Interviewer: What is the target?

Designer: It is the bacteriophage Gp15 protein from Ruminococcus, or possibly one domain of it.

Interviewer: And the site? Our starting point is a 67-residue minibinder.

Target sequence: MINLLFDPLPECVQVDGADYPVATDFRDWIAFADLILDPGISQQDKVAAAMQWYPDARPPDATKALRALKWFFTAEPLLTGRQQRRMGGRPTRPVLSYSQDAAYILGAFRQCYGIDLIRIDHLHYWEFRSLMQALPEDCPLKKRMAYRAADPTRIRNDAERDRVRRIQAEIAIEYECDDEEIADAFL

Starting binder: EEEDEDDEDDEELFDDLAENDEAAAALIEYVRELKRRARNGEASSEEAALAAISLRLYIIFNYYYFF

Predicted starting complex, target first:
């Protein structure tokens, strides 16, 4: 159990009783997300590339090594009970793209925290996630995420439902790739 | 020897995702096929476990990541 007010943020993962240093900067873990999402990279190549998130020796068992990276990426000790229950339930709509929303993320951190994400030397990924979660709900980034998350079928007013659907279409996260790109991702 | 049993429990989730996400559908079929081959001795259990973890990472980031 981690108490962020007292416990240092993790710089290692533990596998079979041994500690293995991992990348800690938020930019490394945004790149990790981009790796996972890239349809042009086969699953075997993604797994091999993911091992680069261990700057030193990695755990010998590749399955345990990748599961430990998943634990760090998910920031499991920081998840609330509600967030944990969501991961066991039905999927929601995609709400965030680091590439498509980059300008909104940069603007939000500059305006709300005075942080220049481009120039900061280091920001631990779990701290970055905590700051993302703490952003005001009325900032432009959070409004985009809320529109993407909304279910228009639950909106009774026809004009408001149509407005929300138009906004969702304008800000939709694009995952277009052709059938050849999808097939190549499995080679 | 630990296999990722979570993937077997997630079939309802996978069916829902595959309806609206072509990349998810392809990845889910890849994981299903690799698990089938591993059960038949045609692929390693490690390869199947790694693919299943990769699918979980994809799903977690795209559909449950709420910051």
């Amino acid at each position: 159990m981690i108490n962020l007010l007292f416990d240092p943020l993790p710089e290692c993962v533990q596998v079979d009783g041994a500690d293995y240093p991992v990348a800690t900067d938020f930019r490394d873990w945004i790149a990790f997300a981009d790796l996972i999402l890239d349809p042009g990279i086969s699953q075997q190549d993604k797994v091999a590339a993911a091992m680069q998130w261990y700057p030193d020796a990695r755990p010998p068992d590749a399955t345990k090594a990748l599961r430990a990276l998943k634990w760090f990426f998910t920031a499991e000790p920081l998840l609330t009970g509600r967030q944990q229950r969501r991961m066991g339930g039905r999927p929601t709509r995609p709400v965030l793209s680091y590439s498509q929303d980059a300008a909104y993320i940069l603007g939000a951190f500059r305006q709300c925290y005075g942080i220049d994400l481009i120039r900061i030397d280091h920001l631990h990924y779990w701290e970055f996630r905590s700051l993302m979660q703490a952003l005001p709900e009325d900032c432009p980034l959070k409004k985009r995420m809320a529109y993407r998350a909304a279910d228009p079928t639950r909106i009774r007013n026809d004009a408001e439902r149509d407005r929300v659907r138009r906004i969702q279409a304008e800000i939709a996260i694009e995952y277009e790739c052709d059938d050849e790109e999808i097939a190549d991702a499995f080679l | 020897e630990e296999e990722d049993e979570d993937d077997e429990d997630d079939e309802e989730l996978f069916d829902d995702l595959a309806e609206n996400d072509e990349a998810a559908a392809a990845l889910i079929e890849y994981v299903r096929e690799l698990k089938r081959r591993a059960r038949n001795g045609e692929a390693s259990s490690e390869e199947a476990a790694l693919a299943a973890i990769s699918l979980r990472l994809y799903i977690i980031f795209n559909y449950y990541y709420f910051f």

Designer: The site combines a helical surface, including the target's Leu37, Val47, Leu66 and Phe73, with a loop around its Pro91. The binder's third helix makes most of the contact. Every structure and outcome here is a computed prediction, with no experiment behind it.

Interviewer: Each change is made to the best binder so far, the reference. Quick check on glutamate 12 to alanine: gain, loss, or wash?

Designer: A predicted wash. Neither side chain at this first-helix position makes lasting contact with the target, so the starting design remains the reference.

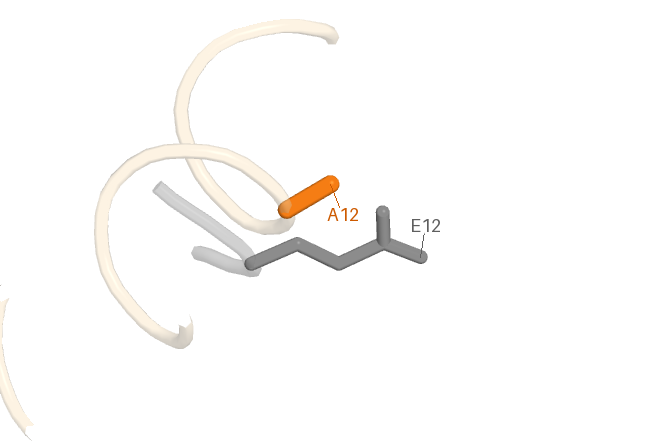
Glutamate 12 to alanine, with no target residue close enough to draw; close-ups show the old side chain in gray, the new in orange and target residues in blue. Each close-up shows one of several predicted models, with close polar atoms joined by dashes; a bond that most other predictions lack is treated as absent in the text.

Interviewer: Is binding worse or better with aspartate 16 to arginine plus serine 54 to leucine?

Designer: Much better, in the prediction, and this becomes the reference. In the third helix, Ser54 only skims the target, whereas leucine settles against its Gln43 and Leu66. Position 16 just grazes the target's loop around Arg90, before and after. Filling a partly greasy space with leucine is a plausible explanation, but the changes arrive together, so neither can claim the credit.

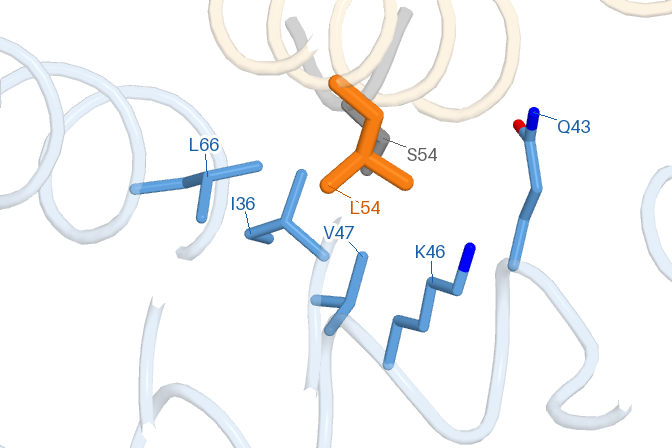
Serine 54 to leucine, with the target's Ile36, Gln43, Lys46, Val47 and Leu66.

Interviewer: Would glutamate 5 to aspartate make the binder better?

Designer: Probably not; it looks unchanged. This first-helix residue keeps its charge and has no persistent target contact either way. The reference stays.

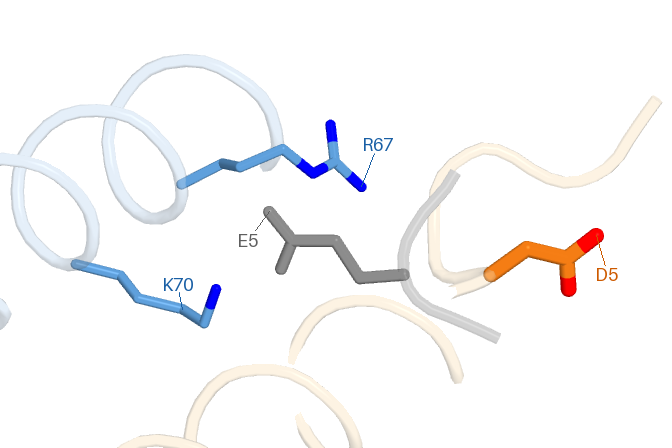
Glutamate 5 to aspartate, with the target's Arg67 and Lys70.

Interviewer: Would a variant with leucine 50 to valine and phenylalanine 67 to histidine outcompete the reference?

Designer: No, it is predicted to lose badly, so both are dropped. Leu50, in the third helix, lies against the target's Val47, Thr63 and Leu66. The shorter valine keeps Thr63 and meets Gln43, but loses the hydrophobic partners. At the binder's tail, histidine trades phenylalanine's contact with the target's Arg90 for hydrogen bonds to Arg86 and Thr92. I suspect these cannot repay the lost packing, though either change could be responsible.

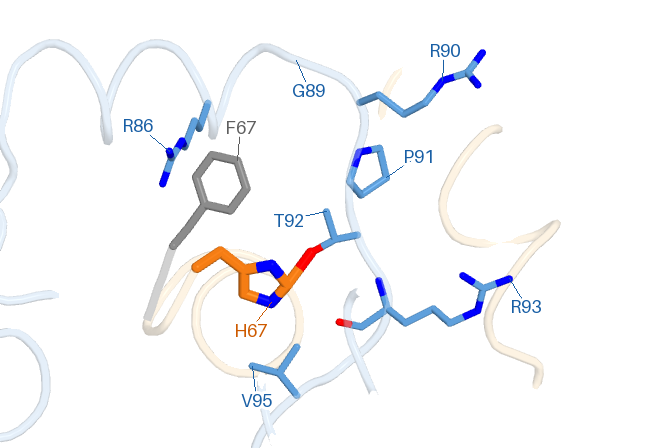
Phenylalanine 67 to histidine, with the target's loop from Gly89 to Arg93, plus Arg86 and Val95.

Interviewer: Tell me what asparagine 62 to tyrosine with tyrosine 65 to isoleucine does to affinity.

Designer: It lowers predicted affinity, and the reference stands. Near the end of the third helix, Tyr62 keeps asparagine's contact with the target's Pro94 and adds a hydrogen bond to Tyr175. In the tail, Ile65 gives up a hydrogen bond and packing with the target's Tyr125, keeps Arg129 and gains Phe73. With gains and losses mixed, the contacts don't settle the cause.

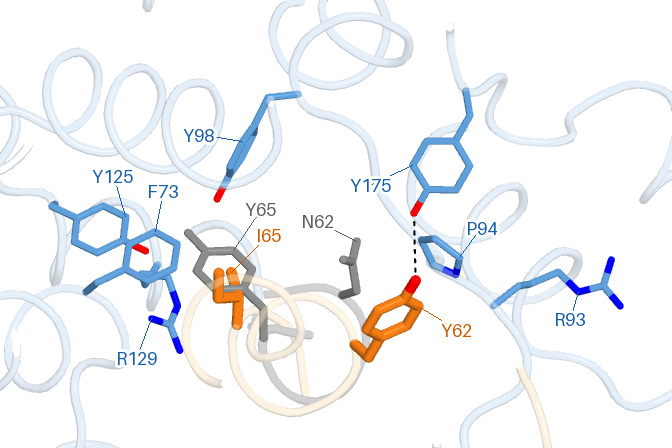
Tyrosine 65 to isoleucine and asparagine 62 to tyrosine, with the target's Phe73, Pro94, Tyr125, Arg129 and Tyr175.

Interviewer: Asparagine 62 to lysine, alone: gain, loss, or wash?

Designer: A predicted gain, and the new reference. Lysine keeps the target's Pro94 and also reaches Leu37 and Tyr175. Next door, the binder's Tyr63 gains a backbone-to-backbone hydrogen bond with the target's Thr92. Lysine's long, flexible hydrocarbon stem probably fits among these residues while leaving its charged tip in water.

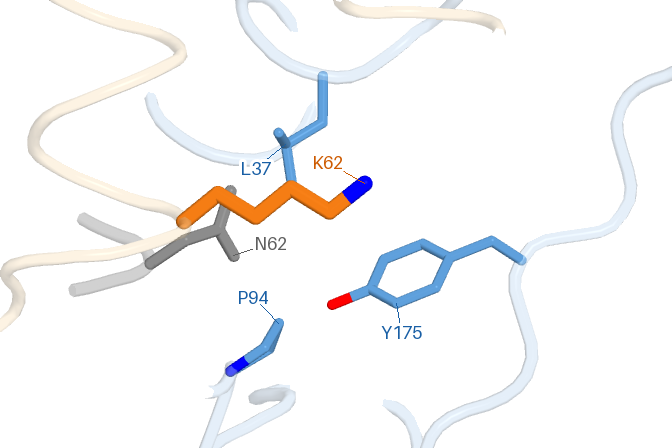
Asparagine 62 to lysine, with the target's Leu37, Pro94 and Tyr175.

Interviewer: Is binding worse or better with asparagine 20 to valine and phenylalanine 67 to proline?

Designer: Neither; the prediction is about level, so neither is kept. Position 20, in the first helix, goes from no lasting contact to brushing the target's Asp178. Phe67 only grazes the target's Gln133 in this reference, while proline nestles against Leu96, Met132 and Met145. Extra contacts at the tail need not improve a design.

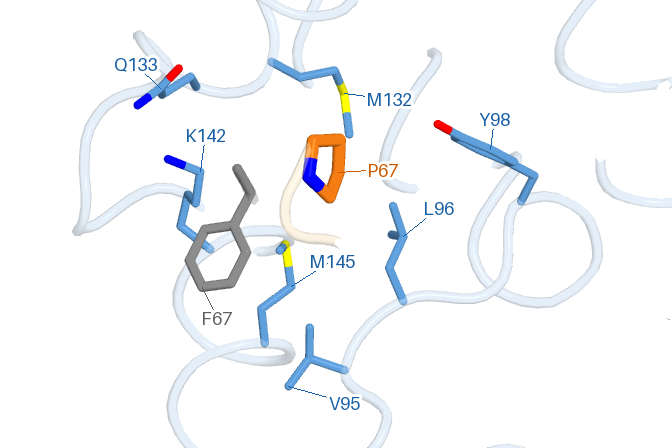
Phenylalanine 67 to proline, with target residues including Leu96, Met132, Gln133 and Met145.

Interviewer: Would lysine 62 to alanine with tyrosine 65 to phenylalanine improve the binder?

Designer: Probably not; it looks far worse, and we keep the reference. Alanine loses the target's Leu37 and Tyr175 and scarcely reaches Pro94. Phe65 still touches the target's Tyr98, but has no hydroxyl to bond with it and loses Leu96. The backbone pairing of binder Tyr63 with target Thr92 also goes. This fits lysine's earlier benefit, although the change at 65 may contribute.

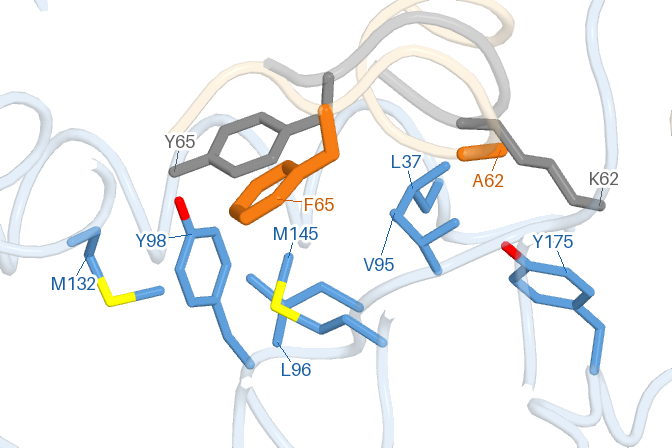
Tyrosine 65 to phenylalanine and lysine 62 to alanine, with the target's Leu37, Leu96, Tyr98 and Tyr175.

Interviewer: Would glutamate 22 to leucine plus arginine 56 to glutamate outcompete the reference?

Designer: Plausibly not; they look evenly matched, so the reference stays. Leucine removes a second-helix negative charge near the target's Asp179, and in the third helix Glu56 forms a salt bridge with the target's Lys70, which arginine hardly meets. Both sound helpful, but charge interactions exposed to water are often worth little, which may apply here.

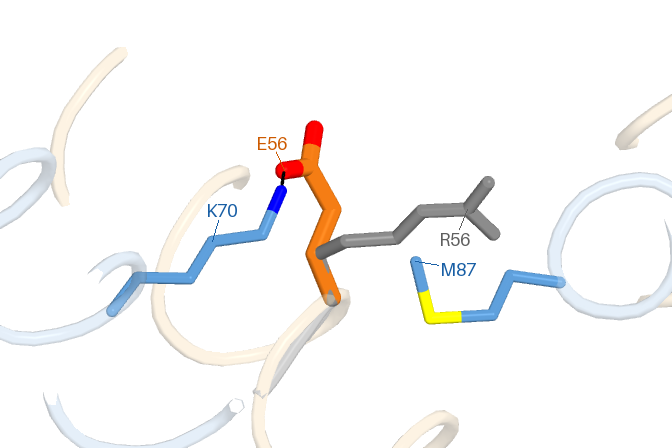
Arginine 56 to glutamate, with the target's Lys70 and Met87.

Interviewer: What do alanine 23 to leucine and glutamate 46 to tryptophan do to affinity?

Designer: They lower it sharply in the prediction, and both are discarded. In the second helix, Ala23 skims the target's Ile182, while leucine contacts Pro39, Cys177 and Ile182. In the third, tryptophan removes a like charge near the target's Asp61 but only brushes Thr63. Elsewhere, the binder's Leu27, Leu50 and Tyr63 lose contacts. The added bulk may disturb the fit, though I can't say at which position.

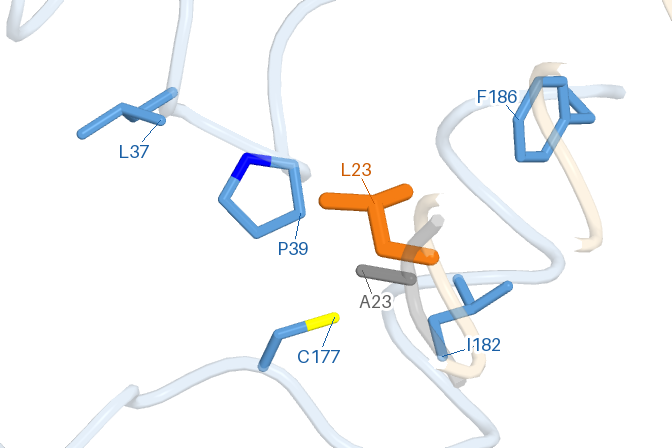
Alanine 23 to leucine, with the target's Leu37, Pro39, Cys177, Ile182 and Phe186.

Interviewer: Leucine 27 to valine with arginine 56 to glutamate: gain, loss, or wash?

Designer: A predicted loss, leaving the reference in place. Glu56 again pairs with the target's Lys70. In the second helix, Leu27 spans the target's Gln43 and Phe186, but valine reaches only Phe186. Since Glu56 also appears in a neutral variant, the shortened side chain is the likelier cause, though it isn't tested alone.

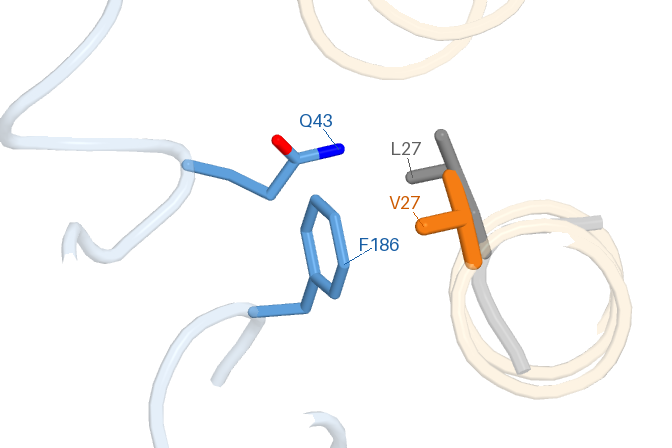
Leucine 27 to valine, with the target's Gln43 and Phe186.

Interviewer: Is binding worse or better with leucine 54 to phenylalanine and tyrosine 64 to glycine?

Designer: Far worse, as modelled, so neither carries forward. Phenylalanine keeps leucine's partners and adds the target's Ile36 and Phe186. Glycine strips away a ring that rests against the target's Arg86, Met87, Arg90 and Pro91, along with its hydrogen bond to the Gly89 backbone. The whole binder shifts. Losing that anchor, crowding at 54, or both could explain it.

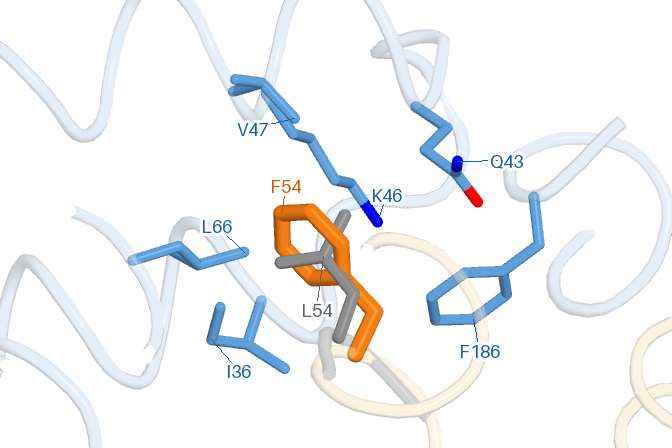
Leucine 54 to phenylalanine, with the target's Ile36, Gln43, Lys46, Val47, Leu66 and Phe186.

Interviewer: Would leucine 50 to isoleucine with tyrosine 63 to glutamine make the binder better?

Designer: Probably not; it looks far worse, and the reference holds. The variant cannot be placed reliably on the target, so its contacts are unknown. In the reference, Leu50 fits among the target's Val47, Ala62, Thr63 and Leu66, and Tyr63 lies against Pro91 and Pro94. Aromatic rings stack well on prolines, and isoleucine branches differently from leucine, so either change might unseat the helix.

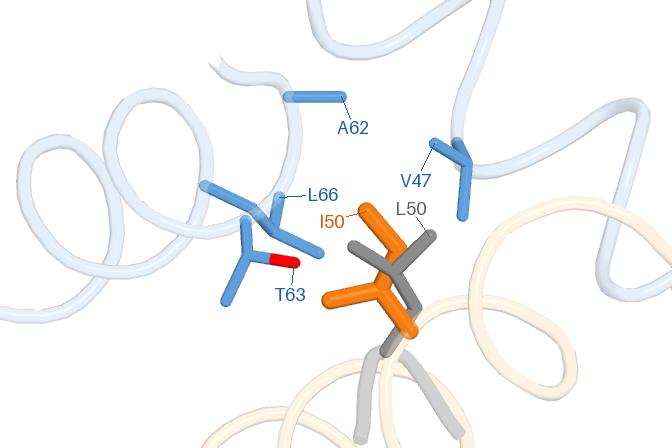
Leucine 50 to isoleucine, with the target's Val47, Ala62, Thr63 and Leu66.

Interviewer: Would the isoleucine 53 to threonine variant outcompete the reference?

Designer: No, it is expected to lose by a wide margin and is set aside. Ile53, in the third helix, touches the target's Thr63, Leu66 and Arg67. Threonine loses Thr63 and puts a hydroxyl beside Leu66. This change stands alone, so the position appears to need a sizeable hydrophobic side chain.

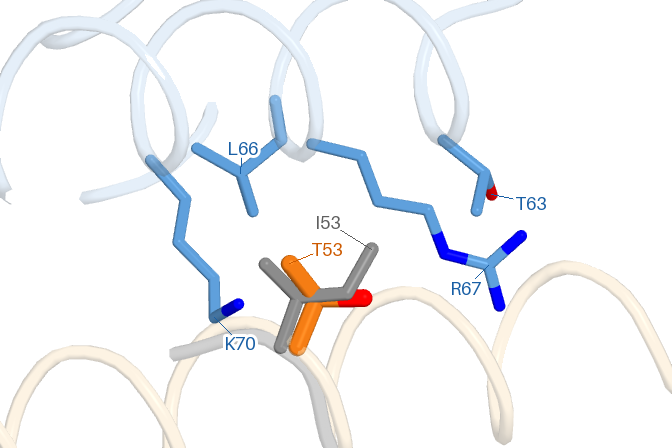
Isoleucine 53 to threonine, with the target's Thr63, Leu66, Arg67 and Lys70.

Interviewer: Tell me what alanine 23 to glutamine with tyrosine 65 to leucine does to affinity.

Designer: It raises predicted affinity, making this the reference. Unlike alanine, Gln23 hydrogen-bonds to the backbone of the target's Leu37 and touches Pro39. Leu65 gives up tyrosine's contacts with the target's Leu96 and Tyr98, hydrogen bond included, and leans on Arg129. Glutamine's new bond may help, but the effects can't be separated. Tyrosine at 65 is evidently dispensable in this combination.

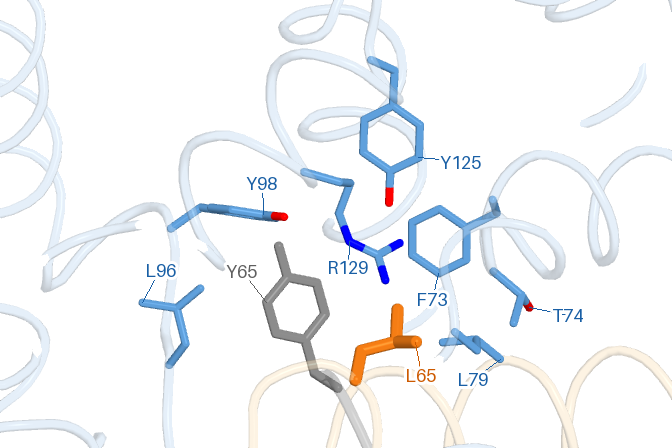
Tyrosine 65 to leucine, with target residues including Leu96, Tyr98 and Arg129.

Interviewer: Which design is best overall?

Designer: That one. It carries Arg16, Gln23, Leu54, Lys62 and Leu65, and is predicted to be far better than the start, with a confidently modelled interface.

Final binder: EEEDEDDEDDEELFDRLAENDEQAAALIEYVRELKRRARNGEASSEEAALAAILLRLYIIFKYYLFF

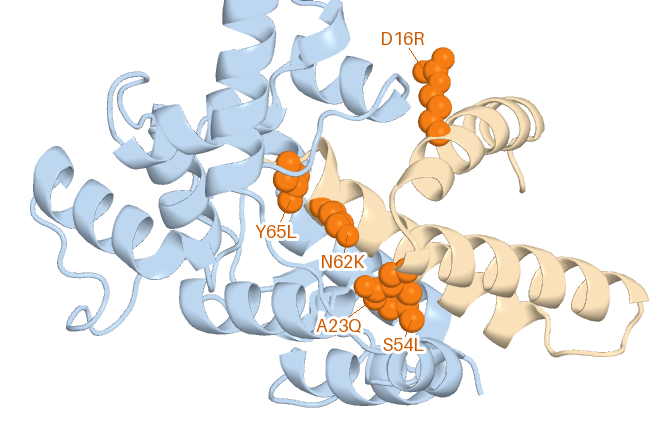
The final complex, with the target pale blue, the binder pale orange and side chains that differ from the start as orange spheres.

Interviewer: So what does this target want from a binder?

Designer: The predictions favor a hydrophobic face on the binder's third helix. Leu50, Ile53 and Leu54 gather around the target's Leu66, while Leu57 and Phe61, never varied here, cover its Phe73. They favor lysine at 62, reaching the target's Leu37, Pro94 and Tyr175, and tyrosines at 63 and 64 against the loop around Pro91. In the second helix, they lean toward leucine at 27 and a hydrogen-bonding glutamine at 23, the latter paired with leucine at 65. The evidence is cleanest for 53 and 62, which are changed alone.

Avoid shrinking those anchors or making the hydrophobic ones polar, and be wary of extra bulk at 23, 46 or 54. The predictions show little reward for altering the exposed first-helix acids at 5 and 12, or for tidying charges at 22 and 56.